Mutating a nanobody against a Sphingomonas DUF1579 protein

The target was a DUF1579 domain-containing protein from an unclassified Sphingomonas.

Target sequence, possibly a single domain: MKPLLGRWEAEAVGPDGASTMQCTREFKPVLNGSYIQLSAVWVIGPNRQYEELALFGKGESGLIFHSYTSDGKRSNGVAASALDVDPHAIAFEADMPAGRARMVYWPAGDGAFFFAVESKTKKGWNRFMQHRYTPLPG

Starting nanobody, numbered sequentially rather than by an antibody scheme: QVQLVESGGGLVRPGGSLRLSCAASGSDFLIDEMGWYRQAPGKQRELVARITSGGTTDYADSVKGRFTISRDNAKNAVYLQMNSLKPEDTAVYYCNAVQWRGTLDEYWGQGTQVTVSS

The predicted pose of the binder on its target:
């Protein structure tokens, strides 16, 4: 996960289809480097934020994560392969309410990365969102 | 909570047309994917068509060339134009929405009956 460490920002299309929604992701080592913490924030309105906090750590067969969102939901998942997306992809899979999901990060050039979410299908993966995260100064 | 409201079902003769509409409300996020599934009596629910917020579409083989899915992101609405309808298209049609917000969530409408019969 080293390429993901740091603070990152993206712009997504907002709920009305026309405005932009600011998104940030921060990956940092915590607990003496035993885990990597994700802090994700979506700005969903004036003085309104939606948040995710996750910990990534070693499991039995590679990295695992546990995730908590500000609407009180939780998920957990495991490291996965996404060589179909990129040779340098860092990916995770989890069972979620809408089915098996894959979260994929890969280089986008100029120090940026793409983040995409896909759902499992009989033929492979259906990608329904993708954001480009650029480094935040600091 | 996301709520889906469907309309446009009905009874039509073979070869006729119908247009289904579905609008989503109650979301702080853009709906990442919307679509239509159908279920005939005694059969499992099957995908008819889906469309992402970016406009990427996917159709069941049985409806390609006859059905067209479209979307209005500003209204969070999805439409299914159904042409050249056949008796085997008879089913309850369900609107579906999928959304990422740290979890992958799915929402279903109540369904609208489409009946193709002479």
């Amino acid at each position: 996960m080293k390429p993901l460490l740091g603070r990152w920002e993206a712009e997504a299309v907002g709920p009305d289809g026309a405005s932009t929604m600011q998104c940030t992701r921060e990956f940092k080592p915590v607990l003496n480097g035993s885990y990597i913490q994700l802090s994700a924030v979506w700005v969903i309105g004036p003085n309104r934020q939606y948040e995710e906090l996750a910990l990534f750590g070693k499991g039995e067969s590679g990295l695992i994560f546990h995730s908590y969102t500000s609407d009180g939901k939780r998920s957990n998942g495991v490291a996965a392969s996404a060589l179909d997306v990129d040779p340098h992809a860092i990916a995770f899979e989890a069972d979620m309410p809408a089915g098996r999901a894959r979260m994929v990060y890969w280089p986008a050039g100029d120090g940026a990365f793409f983040f995409a979410v896909e759902s499992k299908t009989k033929k492979g993966w259906n990608r329904f969102m993708q954001h480009r995260y650029t480094p935040l100064p600091g | 909570q996301v709520q889906l409201v469907e309309s446009g079902g009905g009874l039509v003769r073979p070869g006729g047309s119908l247009r289904l509409s579905c609008a989503a409300s109650g979301s702080d996020f853009l709906i990442d994917e919307m679509g239509w599934y159908r279920q005939a009596p005694g059969k499992q629910r099957e995908l008819v068509a889906r469309i992402t917020s970016g406009g990427t579409t996917d159709y069941a083989d049985s409806v390609k060339g006859r059905f067209t899915i479209s979307r209005d992101n500003a209204k969070n609405a999805v439409y299914l134009q159904m042409n050249s309808l056949k008796p085997e298209d008879t089913a309850v049609y369900y609107c579906n929405a999928v959304q990422w917000r740290g979890t992958l969530d799915e929402y279903w409408g109540q369904g609208t009956q489409v009946t193709v019969s002479s």

All structures and binding outcomes described here were computed, and none was measured.

The first variant carried G102A in CDR3, where the glycine lay in faint contact with the target's W42, E52, S67, T69, S75 and M96. Basically, G102A pushed predicted binding far downward, and the starting design remained the incumbent. No reliable bound arrangement emerged. The spot may have had no room for a methyl group, or the loop may have needed backbone angles that only glycine adopts easily.

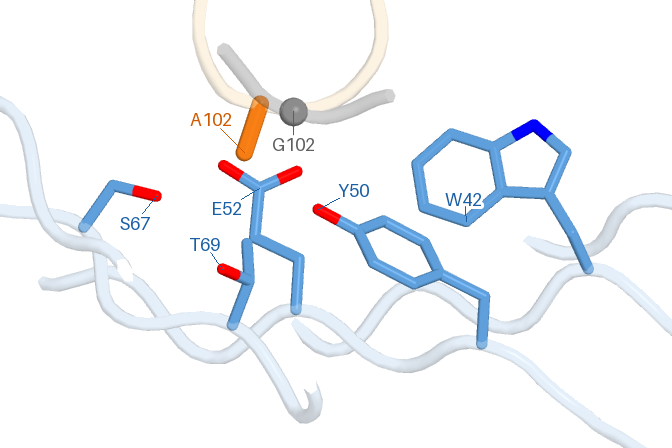
G102A near target W42, Y50, E52, S67 and T69, with close-ups showing the old side chain in gray, the new one in orange and target residues in blue. Dashes in these pictures mark polar contacts in a single prediction; the text goes by what most predictions agree on, which may be fewer bonds.

The next variant combined F29E in CDR1 with R101K in CDR3. F29 had rested against the target's M21, W42, I44 and Y50, while R101 had met target Y50 through packing and a backbone hydrogen bond and formed a salt bridge with target D71. Once both mutations were made, the predicted interaction was severely undermined. The model could not place this variant convincingly. Putting a charge on a hydrophobic patch was a plausible cause, but lysine also lacks arginine's flat guanidinium group, so blame could not be assigned.

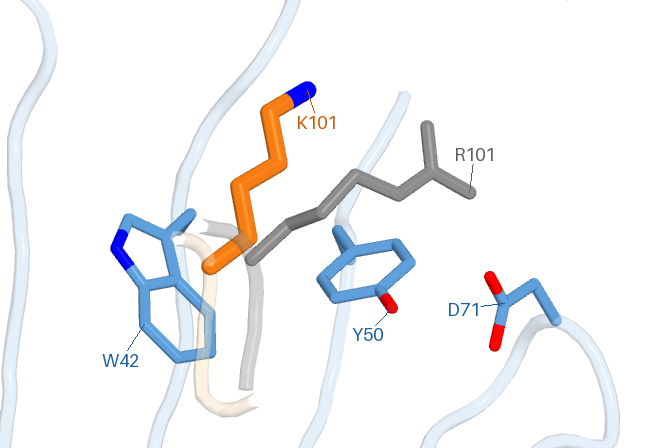
R101K near target W42, Y50 and D71, with the variant laid onto the earlier design's pose.

I31L changed a CDR1 residue that had no lasting contact with the target. Where I31L was made, the nanobody's predicted affinity climbed, and this variant became the incumbent. The leucine made no lasting contact either. However, binder D32 now reached target M129, and binder E33 and V98 reached target F128. Binder N76 lost its hydrogen bond to the backbone of target P15, and binder W100 left target M96 and M129. The benefit was probably indirect, with a differently branched side chain resettling the loops.

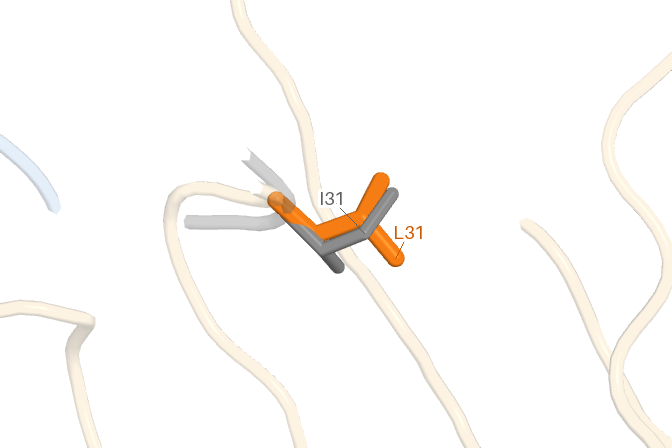
I31L, with no target residue close enough to be drawn.

L30V in CDR1 came together with V98L in CDR3. L30 had touched target V13, and V98 had touched target F128. Basically, the pair pushed predicted binding upward, and both mutations were carried forward in the new incumbent. V30 lay against the target's V13 and P15, L98 stayed on target F128, and framework Q44 gained a hydrogen bond to target K122. Shortening one hydrophobic side chain and lengthening another may have improved the fit, though neither could be credited alone.

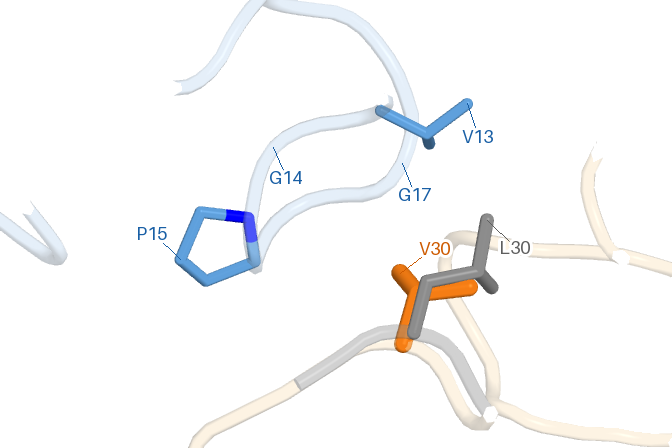
L30V near target V13, G14, P15 and G17.

E33Q in CDR1 was paired with W100Y in CDR3. E33 had hydrogen-bonded to target N126 and leaned on target F128, while W100 had sat against the target's M103, F115, V117 and F128. Once these mutations were made, the predicted interaction was preserved at about the incumbent's level, and neither was kept. Both new residues reproduced the old contacts. This suggested that position 33 could hydrogen-bond without a charge, and that a smaller aromatic could cover the hydrophobic surface beneath position 100.

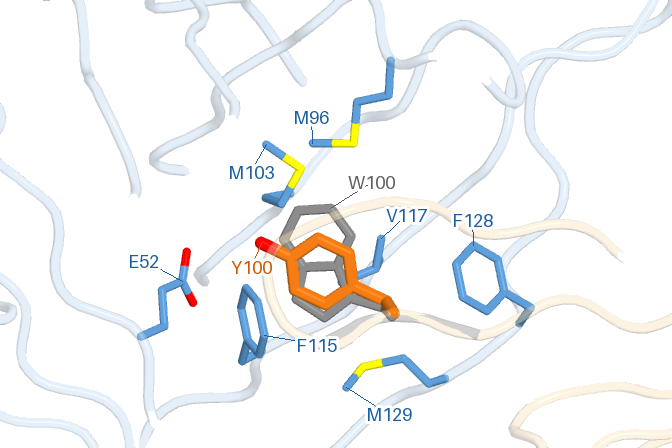
W100Y near target E52, M96, M103, F115, V117, F128 and M129.

F29Y was tried with L104V in CDR3. F29 had occupied the patch of target M21, W42, I44 and Y50, and L104 had nestled among the target's M96, A98, G99, A101 and F128. Where both were made, predicted affinity slipped sharply. Y29 gained target P15 but lost W42 and Y50, and V104 held only target M96 and F128. The added hydroxyl may have displaced the ring, and valine may have been too short to fill its site. Either could have accounted for the drop.

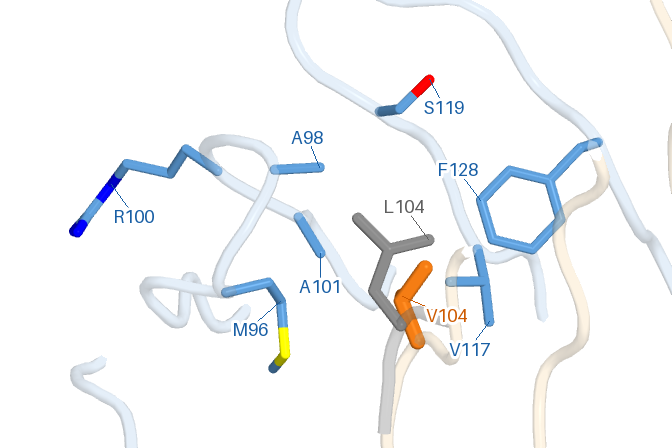
L104V near target M96, A98, R100, A101, V117, S119 and F128.

G102A returned alongside D105R, also in CDR3. In the incumbent, the G102 backbone hydrogen-bonded to target S75, and D105 formed a salt bridge with target K73. Basically, this combination pushed predicted binding steeply downward. It yielded no trustworthy complex. An arginine facing a lysine would be expected to repel it, but G102A had been very damaging alone, so the cost of reversing the charge remained unknown.

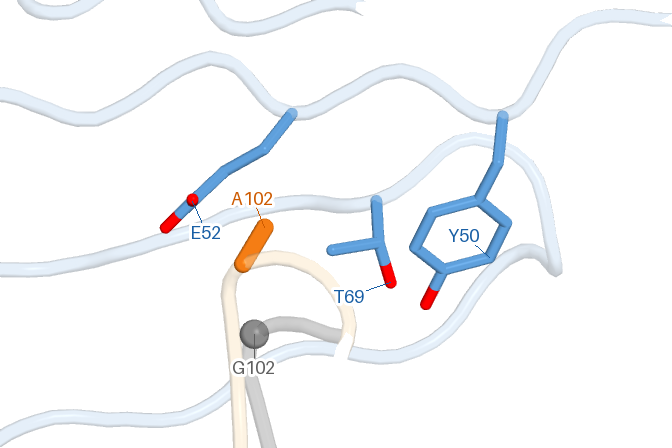
G102A near target Y50, E52 and T69.

W100Y was then made by itself, replacing the tryptophan that lay on the target's M103, F115, V117 and F128. Once it was made, the modelled interaction held roughly steady, and the incumbent stayed. The tyrosine kept those partners and added the target's W42, M96 and M129. Either aromatic apparently served here, and touching more residues did not translate into better predicted binding.

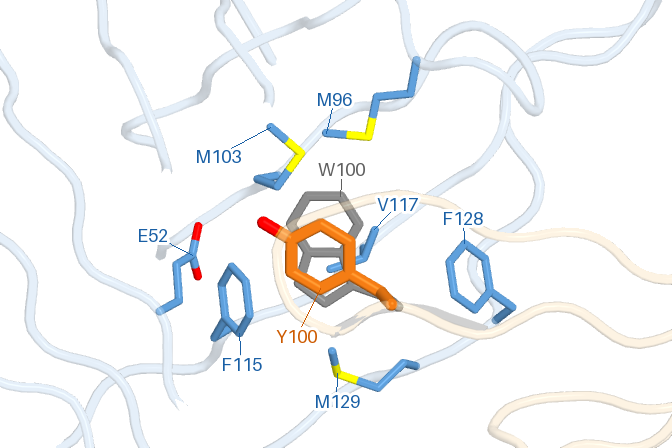
W100Y near target E52, M96, M103, F115, V117, F128 and M129.

L104R replaced the leucine seated among the target's M96, A98, G99, A101 and F128. Where L104R was made, predicted affinity fell a long way. No dependable binding mode was found. These target residues are nonpolar, so arginine would probably have had to give up its water with no opposite charge to compensate.

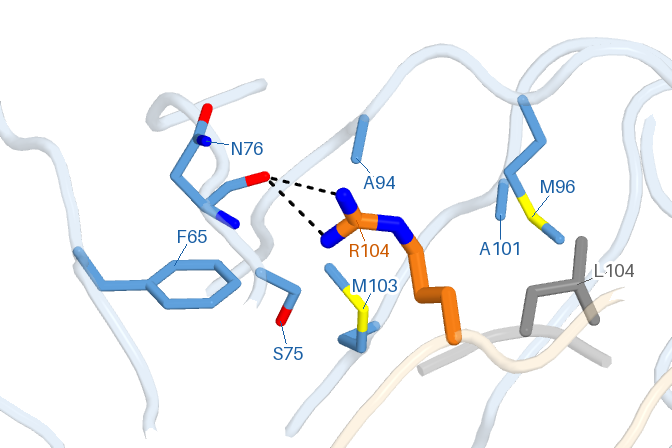
L104R near target F65, S75, N76, A94, M96, A101 and M103.

E33W altered the glutamate that hydrogen-bonded to target N126 and touched target F128. Basically, E33W drove predicted binding far downward. The tryptophan touched both residues but made no hydrogen bond, and binder L104 lost target G99 and A101. Since glutamine had retained the bond and been tolerated, the likely problem was the missing polar interaction, a bulky ring disturbing the fit, or both.

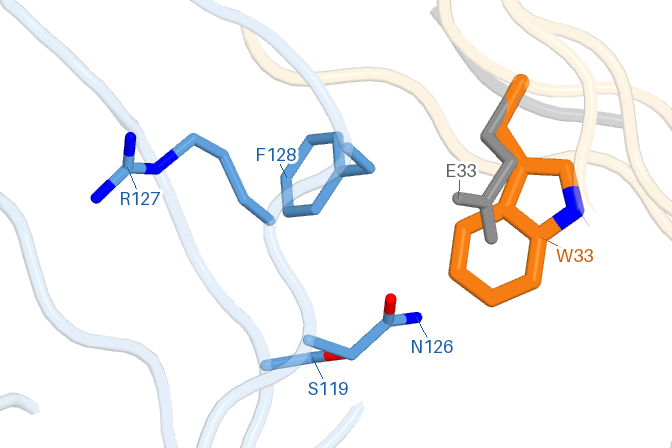
E33W near target S119, N126, R127 and F128.

W100Y was next combined with D105E. W100 had covered the target's M103, F115, V117 and F128, and D105 had paired with target K73. Once both were made, the predicted interaction was essentially preserved, and the incumbent was retained. Y100 added target M96 and M129, while E105 kept the salt bridge and also lay against K73. Binder L104 lost target G99. Lysine's flexibility may have let it pair with an acid of either length.

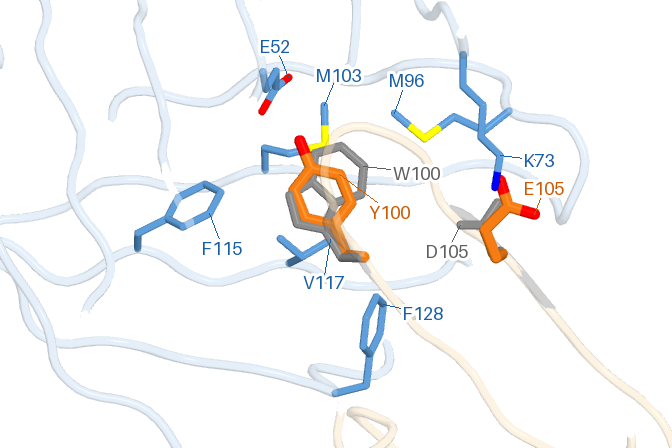
W100Y and D105E near target E52, K73, M96, M103, F115, V117 and F128.

Another variant joined W100Y, on that same hydrophobic surface, to T103I in CDR3, where the threonine had touched target K73. Where these were made, predicted affinity was about the same, so neither was adopted. I103 reached the target's M96 and P97 as well as K73, Y100 added target M96, and binder L104 again lost target G99. The threonine hydroxyl seemed dispensable, but the extra hydrophobic contact brought no clear gain.

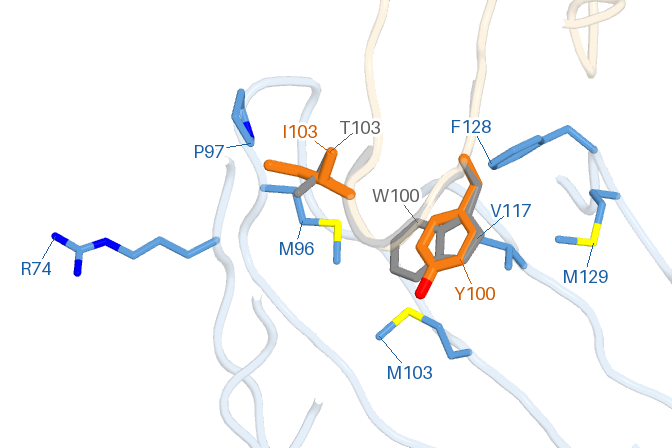
W100Y and T103I near target R74, M96, P97, M103, V117, F128 and M129.

Q99V and L104F both lay in CDR3. Q99 had only grazed target F128, whereas L104 had filled the site formed by the target's M96, A98, G99, A101 and F128. Basically, the pair moved predicted binding nowhere, and the incumbent stood. V99 remained marginal, and F104 kept the leucine's partners and added target S119. CDR1 shifted, with binder F29 losing target M21 and W42 and binder V30 trading target V13 for T20. The site around position 104 appeared to accept a larger nonpolar residue, although gains and losses may have cancelled.

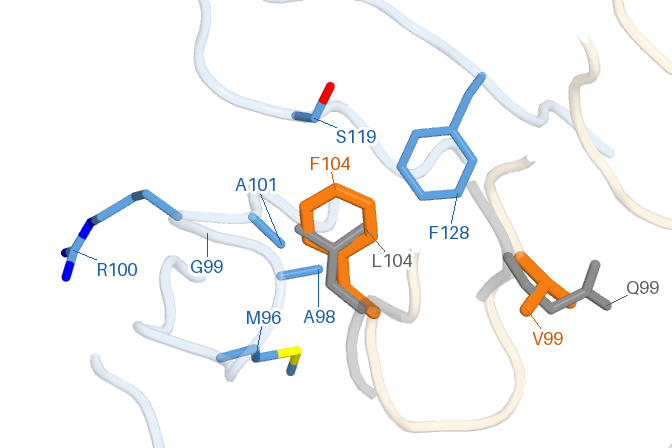
L104F and Q99V near target M96, A98, G99, R100, A101, S119 and F128.

D32N changed a CDR1 aspartate that rested against the target's F128 and M129. Once D32N was made, the predicted interaction was undermined. The asparagine had no stable target contact. Binder F29 lost the target's M21, W42 and I44, while binder D28 gained a hydrogen bond to target Y50. The aspartate had formed no salt bridge with the target, so its contacts did not explain why charge should matter. It may have helped to hold CDR1 in shape.

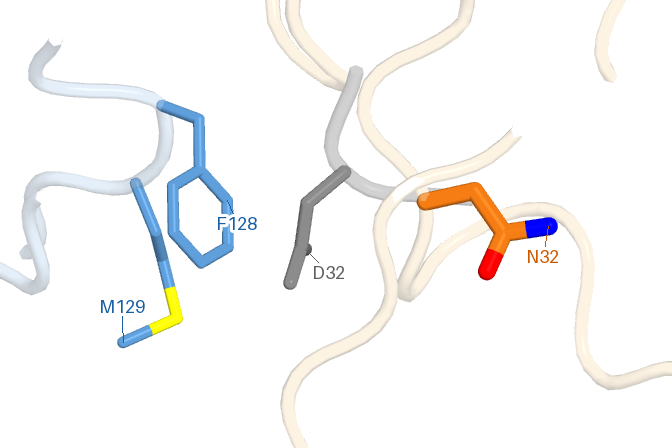
D32N near target F128 and M129.

D32G removed that side chain from the target's F128 and M129 altogether. Where D32G was made, predicted affinity dropped heavily. The glycine only brushed target F128, binder E33 lost F128, and binder Q44 and R50 lost their hydrogen bonds to target K122 and N126, respectively. New salt bridges, from binder D58 to target K123 and binder R101 to target D71, did not compensate. As with asparagine, the aspartate's support of the loop may have been missed, with glycine adding unwanted flexibility.

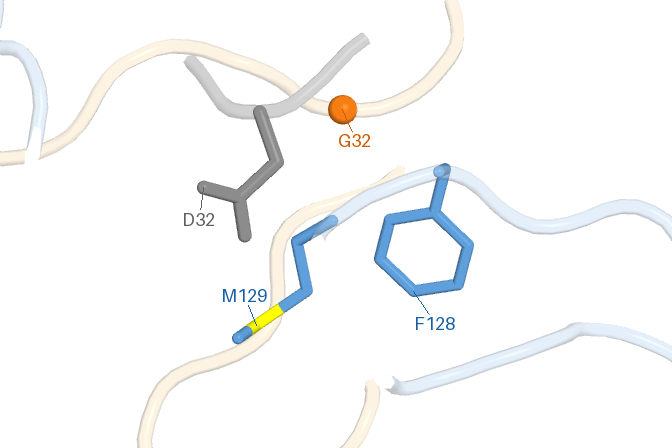
D32G near target F128 and M129.

D28G in CDR1 was combined with L98A in CDR3. D28 had formed a salt bridge with target R48, and L98 had leaned on target F128. Basically, these mutations pushed predicted binding far downward. The model settled on no credible complex. Trimming both side chains presumably removed a charge pair and a hydrophobic contact at once, and their separate costs could not be told apart.

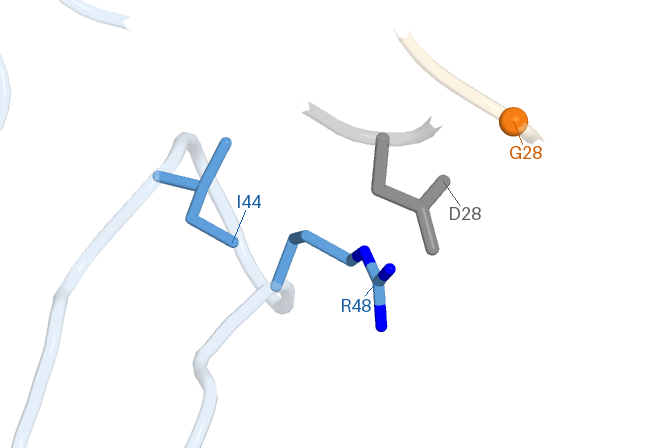
D28G near target I44 and R48.

L104K put a lysine in place of the leucine among the target's M96, A98, G99, A101 and F128. Once L104K was made, the predicted interaction was badly undermined. As with arginine, no reliable placement resulted. Given that phenylalanine had been tolerated, charge in a nonpolar site was a likelier cause than size alone.

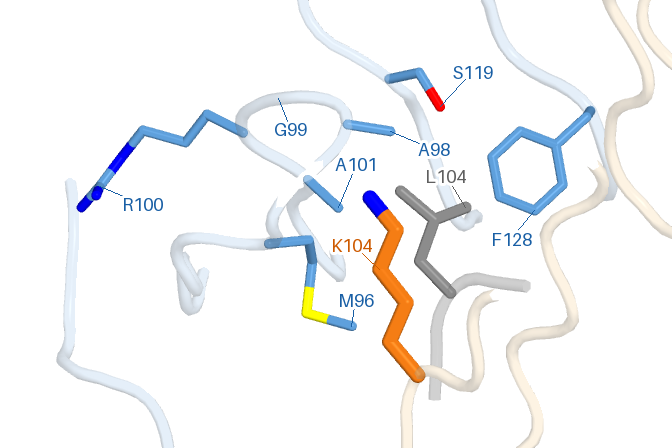
L104K near target M96, A98, G99, R100, A101, S119 and F128.

The best design overall carried L30V, I31L and V98L. It was predicted to bind better than the starting nanobody, and its interface was modelled with confidence.

Final sequence: QVQLVESGGGLVRPGGSLRLSCAASGSDFVLDEMGWYRQAPGKQRELVARITSGGTTDYADSVKGRFTISRDNAKNAVYLQMNSLKPEDTAVYYCNALQWRGTLDEYWGQGTQVTVSS

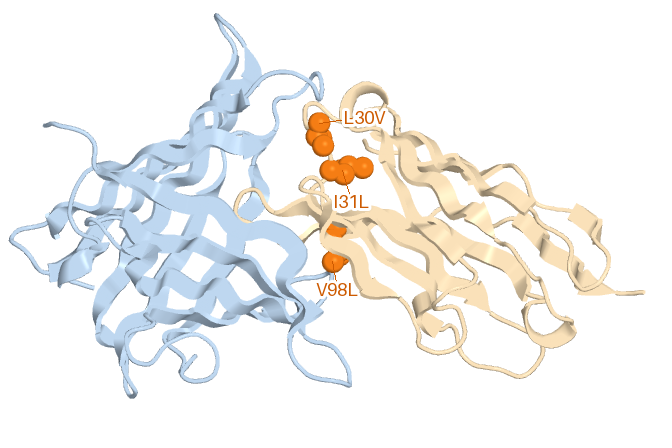
The whole final complex, with the target in pale blue, the binder in pale orange and the side chains that differ from the start as orange spheres.

The predictions favored a binder that covered this target's hydrophobic surfaces with well-fitted side chains. CDR3 needed a sizeable nonpolar residue at 104, leucine or phenylalanine, against the target's M96, A98, G99, A101 and F128. Either tryptophan or tyrosine at 100 suited the target's M103, F115, V117 and F128. In CDR1, F29 covered the target's M21, W42, I44 and Y50, though it was only ever mutated in combination. The predicted gains came from modest aliphatic swaps: leucine at 31, and valine at 30 together with leucine at 98.

Around these contacts, the predictions favored glycine at binder position 102, aspartate at 32, and glutamate or glutamine at 33 to hydrogen-bond with target N126. They also supported keeping an acid at 105 opposite target K73, D28 opposite target R48, and R101 against target W42 and Y50, on the weaker evidence of paired mutations. Binder positions 99 and 103 tolerated the hydrophobic replacements tried. The clearest things to avoid were a positive charge at 104, even a methyl group at 102, a bulky ring at 33, and loss of the aspartate at 32.